The target is the addiction module toxin RelE from Bacteroidota.

Target sequence: MRTFATKELEEVKGGIQKFEKLIVQEVCLLDDFEAQISSNPQYLSEYKTILSHMDFIAHGKTLPSTKFRKIKGAKTKVNEYEFKSKQLRVYACSISGGKLVVMGGYKKTQKNDINKFHSLVREYEDYIKLLENKK

Starting nanobody, numbered sequentially along the chain: QVQLQESGGGLVQAGGSLRLSCAASGSISYFNVMDWDRQAPGKQRELVATIYSSGITKYADSVKGRFTISRDNAKNTVYLQMNSLKPEDTAVYYCNARKYSVLSGTEDYWGQGTQVTVSS

The two are predicted to dock like this:
């Protein structure tokens, strides 16, 4: 079983909801995604817009489904969400008091990215349940 | 300040193989990107291979299928396995470690380089 941790998403602070990002065996997939897109000005601009939408949601505002949607049909115990831009997607799930950002991806690979996202959320849920049962 | 030291360069005949190593004085898990670049005499430095902390890799077209980048976080080392070497691969090879974030921009460090010479 892989190990997991979380850390604060520092770009999104001061809202009603906290935003955290997932660490999988010491790798933060969102940080890695930021590095992958950082040399493409259009991707970087779109990513910064997605961060502003997360901040909007964190402060209790709503967004149209073209920017932020709940993913239906998830087999996890938590709600799953997709933040959208023209070419980018960022995936998050619900946690107590906020959202956990799991990974980034692309519109053109959305099906595979969503499958990976669901798998990671399920693994994280199992990991947390295991830790709680050891108490 | 992190220091990077390349090793494993040398003289090899065309068709041969070498493995380059890049040892870091600190933890490479801090960096979300590690690169190998090369510079032939009279040419600009060019990107050869990239590895992200997730394990995703990218390669220059000229080396795809012949070179493999990898990392070992426990040893704080990044490798470049170079197979089917050609005379045009002759260059000084440099390791680069980068930390990128939207808030803080880019922080990067370069090694001193190691010479690779491929004879015909």

All structures and outcomes here are computed predictions, with no laboratory measurement behind them.

Step 1 is S54L+L103N. Binder S54 in CDR2 hydrogen-bonds to target D32 through both backbone and side chain, and binder L103 in CDR3 rests against target E10 and E11. With these edits in place, the binder is predicted to bind far worse, and the starting design remains the current lead. No reliable complex emerges, and either the lost hydroxyl or the lost leucine packing could be responsible.

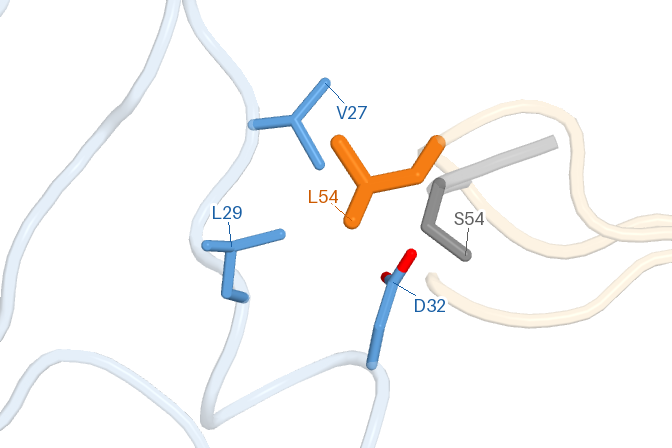
S54L beside target V27, L29 and D32, with the old side chain gray, the new one orange and target residues blue. Only one of the repeated predictions is pictured each time, with dashes for its possible hydrogen bonds; the description keeps to bonds found in a majority of the models.

Step 2 is V33I+S53Q+S54D+S101N. Binder S53 and S54 both hydrogen-bond to target D32, while binder V33 and S101 graze target A35 and E34, respectively. The variant is expected to lose much of its affinity and is dropped. Its placement is uncertain, although an aspartate facing target D32 would plausibly be repelled.

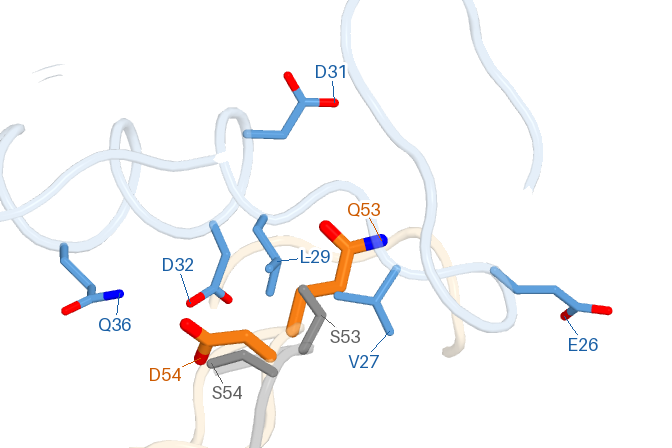
S54D and S53Q, overlaid on the earlier pose, near target D31, D32 and Q36.

Step 3 is V33R, at a CDR1 position that only brushes target A35. Introducing it increases the predicted affinity, and the variant becomes the current lead. The arginine makes no persistent target contact, but binder Y100 now reaches target L44. A positive charge may suit this acidic surface, or the effect may be indirect.

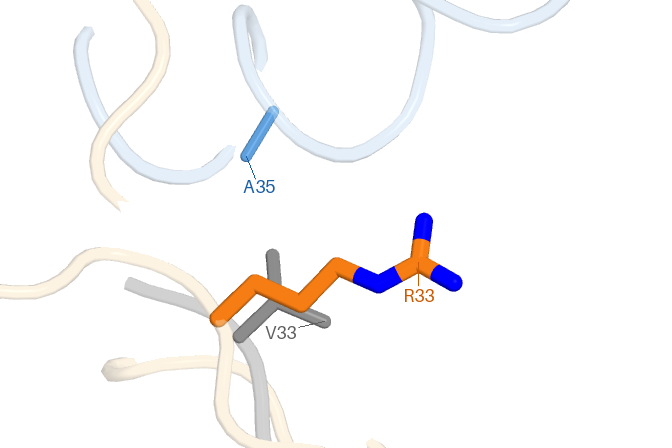
V33R with target A35.

Step 4 is S29T, where the binder's serine lightly touches target E26. With S29T in place, the binder is modelled to bind about as well as before, and the current lead stands. Threonine makes the same marginal contact, suggesting that an extra methyl group matters little at this edge.

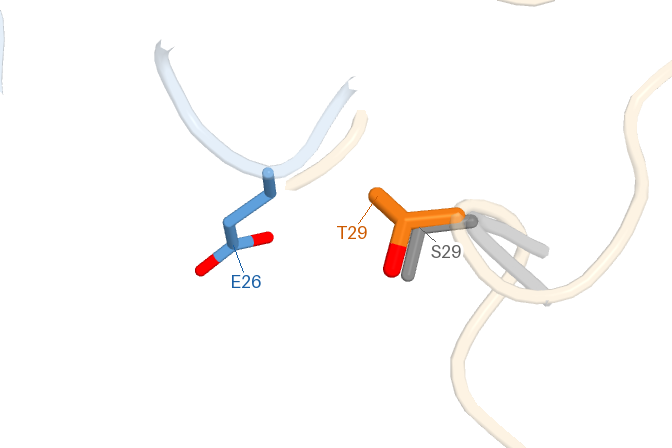
S29T next to target E26.

Step 5 is Y100I+S104L, both in CDR3. Binder Y100 lies against target E34, S38 and L44, whereas binder S104 has no lasting contact. The variant is predicted to gain substantial affinity and becomes the current lead. Binder I100 sits on target A35, and binder L104 covers target E10 and E11. Elsewhere, binder S101 gains a hydrogen bond to target E11, binder N32 adds packing against target D31, and binder V102 exchanges target L51 for L44. The leucine probably exploits the glutamates' aliphatic stems, but this step cannot separate the two edits.

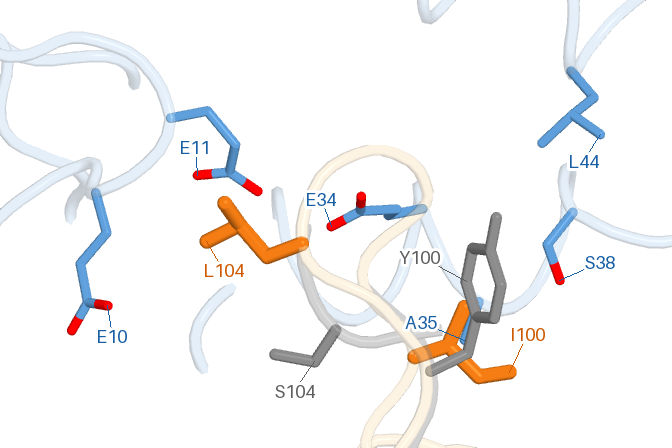
Y100I and S104L among target E10, E11, E34, A35, S38 and L44.

Step 6 is Y52S+S53H+K99E+V102H. Binder Y52 lies on target A35 and Q36, and binder S53 bonds to target D32. Binder K99 forms a salt bridge with target D31, close to target K7, while binder V102 contacts target E34, L44, Y47 and K48. Introducing these edits sharply decreases the computed affinity, so none is kept. No dependable pose results. Charge reversal opposite target D31 and crowding by the histidines are possible causes.

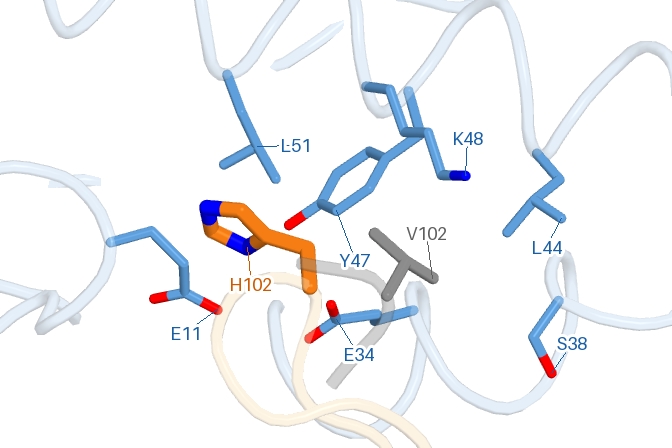
V102H, overlaid on the earlier pose, near target E34, L44, Y47 and K48.

Step 7 is N32F+Y52M+S53A+S101E. Binder N32, S53 and S101 hydrogen-bond to the target's D31 backbone, D32 and E11, respectively, and binder Y52 covers target A35 and Q36. With this set in place, predicted binding is much weaker, and the current lead stays. The variant cannot be placed reliably. It removes several hydrogen-bonding groups and may set a glutamate against target E11.

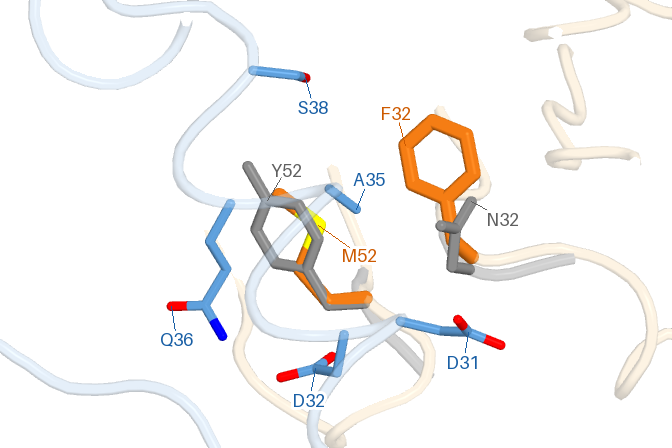
N32F and Y52M, overlaid on the earlier pose, near target D31, D32, A35 and Q36.

Step 8 is L103I. In the current lead, this leucine touches target E11, K48 and L51. The variant is expected to lose affinity and is set aside. Isoleucine keeps the same partners, but neighbouring binder L104 loses target E10, so branching nearer the backbone may shift the loop.

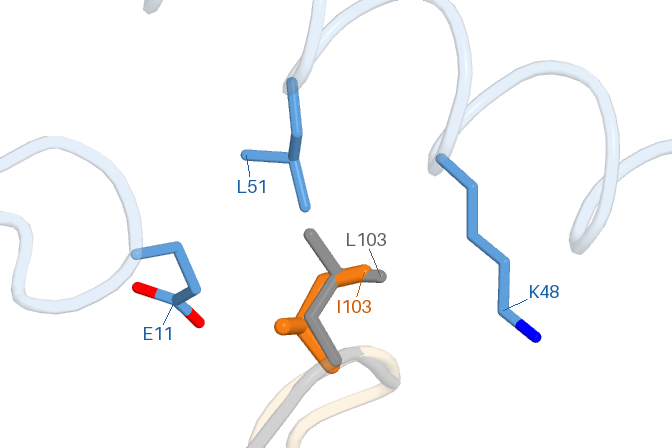
L103I against target E11, K48 and L51.

Step 9 is S29R+S53W+S54Y+K99Y. Binder S29 skims target E26, the two CDR2 serines hold target D32, and binder K99 pairs with target D31. Introducing the four edits greatly reduces the modelled affinity, and they are discarded. No clear binding mode appears. Aromatic rings probably fit poorly around target D32, and tyrosine cannot form the salt bridge.

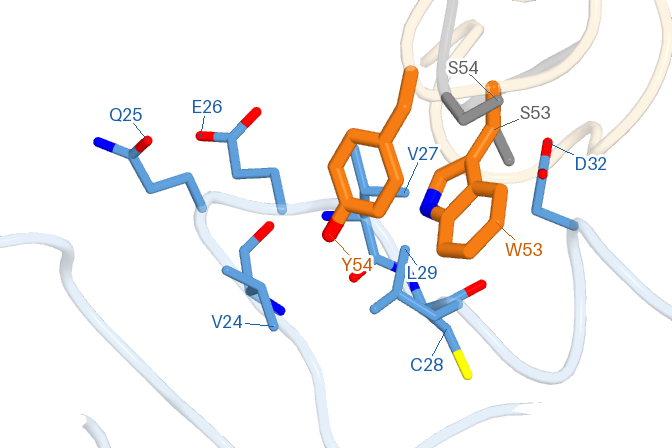
S53W and S54Y, overlaid on the earlier pose, near target V24 to L29 and D32.

Step 10 is Y52F+I100L+S101Y+L103G. Binder Y52 and I100 share target A35, binder S101 bonds to target E11, and binder L103 meets target E11, K48 and L51. With these edits, the binder is predicted to bind far more weakly, leaving the current lead unchanged. Without a trustworthy pose, the contacts cannot assign a cause, though glycine removes a packing side chain and may loosen CDR3.

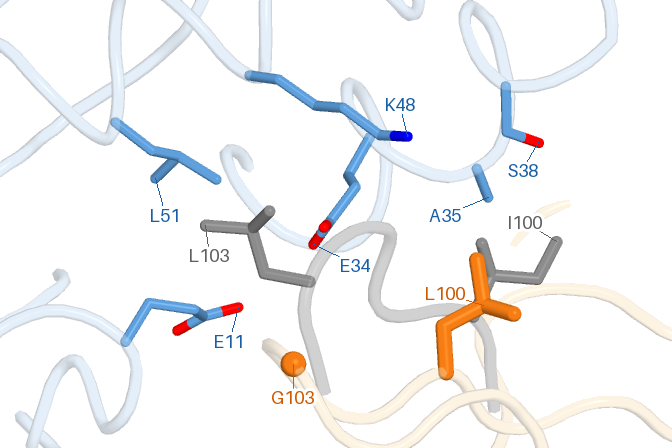
L103G and I100L, overlaid on the earlier pose, near target E11, A35, K48 and L51.

Step 11 is N32G+L104F. Binder N32 bonds to the backbone of target D31 and touches target A35, while binder L104 rests on target E10 and E11. The variant is predicted to lose considerable affinity and is not retained. Phenylalanine keeps both glutamate contacts, but glycine merely grazes target D32 and A35. The lost asparagine contacts are the more visible explanation, although the ring may also contribute.

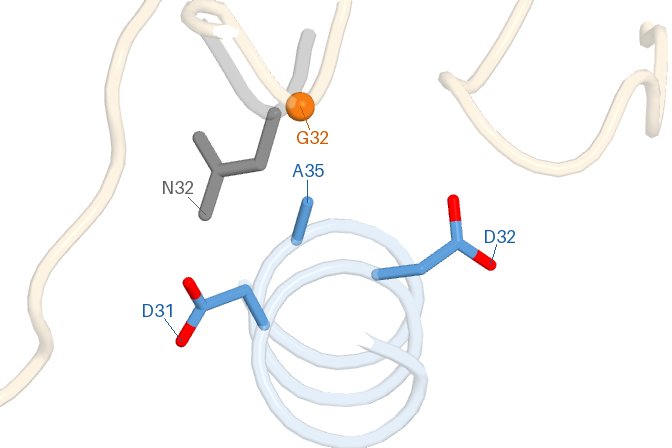
N32G beside target D31, D32 and A35.

Step 12 is S53A+S54G+I56F+L103A. The binder's two serines bond to target D32, its I56 brushes target D32 and Q36, and its L103 contacts target E11, K48 and L51. Introducing these edits lowers the predicted affinity steeply, and the current lead holds. Both backbone bonds to target D32 survive, but the hydroxyl bonds disappear. Binder A103 retains only target E11, and binder L104 loses both glutamates. New packing of binder F56 on target Q36 apparently cannot compensate.

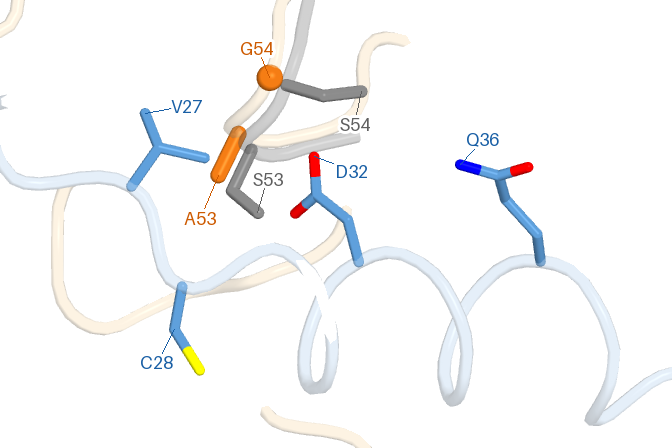
S54G and S53A near target V27, C28, D32 and Q36.

Step 13 is R33I+S54Q. Binder R33 is in faint contact with target A35, and binder S54 bonds to target D32. With the pair in place, the binder is expected to bind far worse, so neither edit is kept. The complex is poorly defined. Glutamine may be too long to replace serine, and the arginine favored in step 3 is also gone.

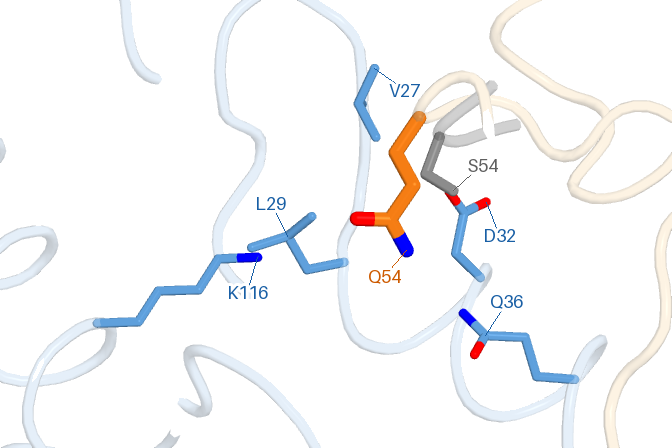
S54Q near target V27, L29, D32, Q36 and K116.

Step 14 is S101Y alone, replacing the serine that hydrogen-bonds to target E11. The variant is predicted to suffer a large loss of affinity and is dropped. Tyrosine only skims target E34, and binder V102 loses its backbone hydrogen bond to that residue. The bulky ring probably displaces this part of CDR3.

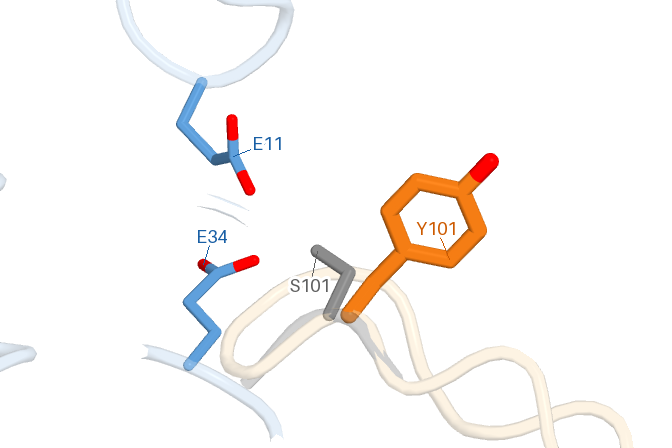
S101Y with target E11 and E34.

Step 15 is I100L alone, where isoleucine sits on target A35. Introducing it strongly decreases the computed affinity, and the current lead remains. Leucine still touches target A35, but binder L104 loses target E10. This small contact change hardly explains so large an effect, though isoleucine's shape may help position the loop.

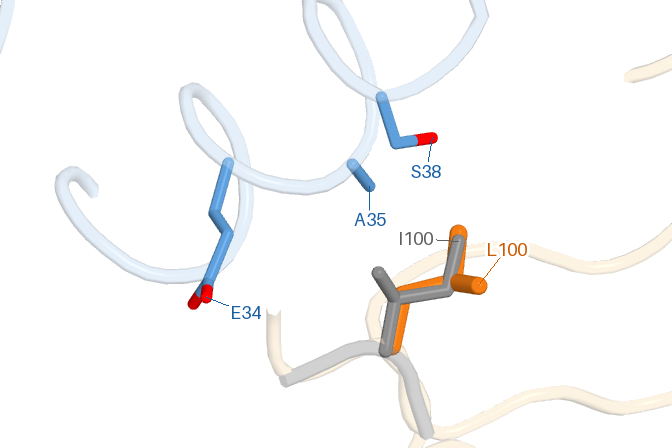
I100L beside target E34, A35 and S38.

Step 16 is I100T+L103M, replacing the binder's contacts with target A35 and with target E11, K48 and L51, respectively. With both in place, modelled binding is far weaker, and the variant is set aside. It has no settled pose. Threonine keeps isoleucine's branching but is smaller and polar, while methionine is more flexible than leucine, and either could weaken packing.

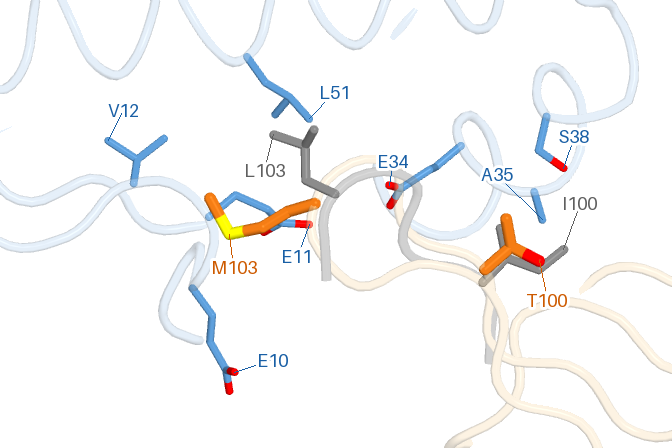
L103M and I100T, overlaid on the earlier pose, near target E10, E11, E34, A35 and L51.

Step 17 is I56T+R98K+V102I+T106S. Binder I56 grazes target D32 and Q36, and binder R98 and T106 have no stable target contacts. Binder V102 bonds through its backbone to target E34 and nestles among target E34, L44, Y47 and K48. The variant is expected to gain affinity and becomes the current lead. Binder I102 keeps those contacts and adds target I37 and S38, and binder T56 settles against target Q36, although binder S101 loses its bond to target E11. Fuller packing by the isoleucine is a plausible reason, but no edit is isolated.

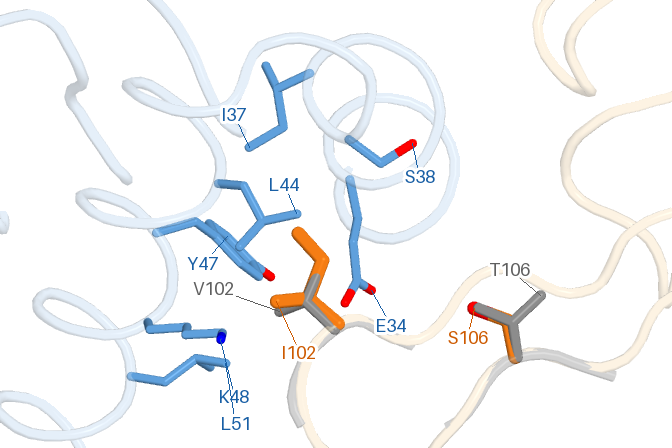
V102I and T106S with target E34, I37, S38, L44, Y47, K48 and L51.

Step 18 is L104G, at the leucine lying across target E10 and E11. Introducing it greatly decreases the predicted affinity, so leucine stays. Glycine makes no sustained contact, binder T56 loses target Q36, and binder I102 loses target S38. The leucine therefore seems to steady the wider interface as well as supplying its own packing.

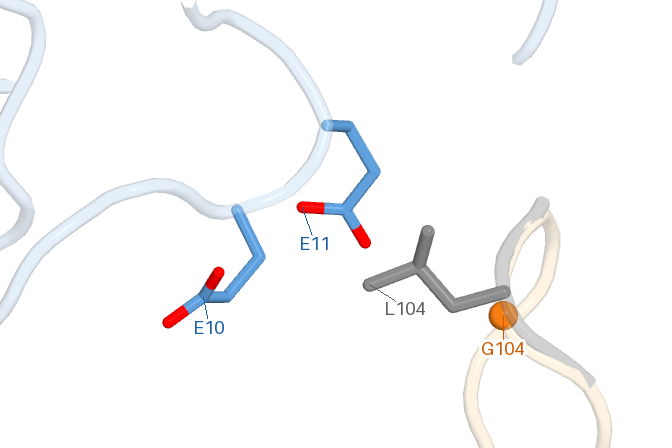
L104G beside target E10 and E11.

The best design overall is that of step 17, carrying V33R+I56T+R98K+Y100I+V102I+S104L+T106S. It is predicted to bind far better than the starting nanobody, and its interface is modelled with confidence.

Final sequence: QVQLQESGGGLVQAGGSLRLSCAASGSISYFNRMDWDRQAPGKQRELVATIYSSGTTKYADSVKGRFTISRDNAKNTVYLQMNSLKPEDTAVYYCNAKKISILLGSEDYWGQGTQVTVSS

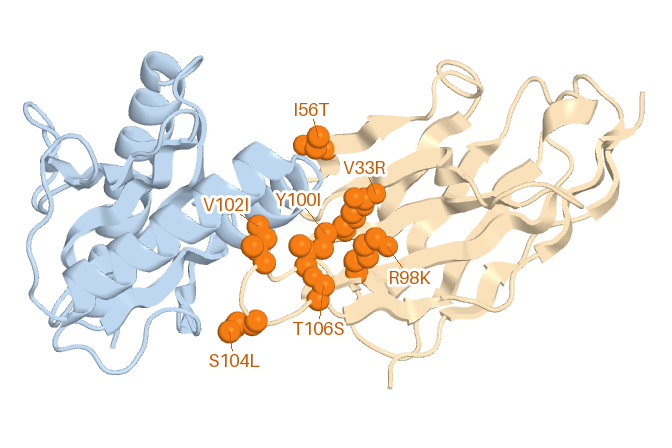
The whole final complex, with the target pale blue, the binder pale orange and side chains that differ from the start as orange spheres.

The predictions favor a binder that meets target D31 and D32 with polar groups. Binder S53 and S54 offer small hydrogen-bonding side chains to target D32, while binder N32 and K99 engage the backbone and carboxylate of target D31. Beside them, binder Y52 covers target A35 and Q36, and binder T56 touches the latter. These roles rest on contacts and combined edits, whereas binder R33 is favored on its own despite little direct contact.

In CDR3, the predictions favor aliphatic side chains of particular shapes: binder I100 on target A35, binder I102 among target E34, I37, S38, L44, Y47 and K48, binder L103 on target E11, K48 and L51, and binder L104 across target E10 and E11. Serine is preferred to tyrosine at binder position 101, though its hydrogen bond appears dispensable. The changes to avoid are bulky or acidic residues facing target D32, loss of the polar anchors, and truncation of the CDR3 leucines. Even exchanging leucine and isoleucine at binder position 100 or 103 costs predicted affinity.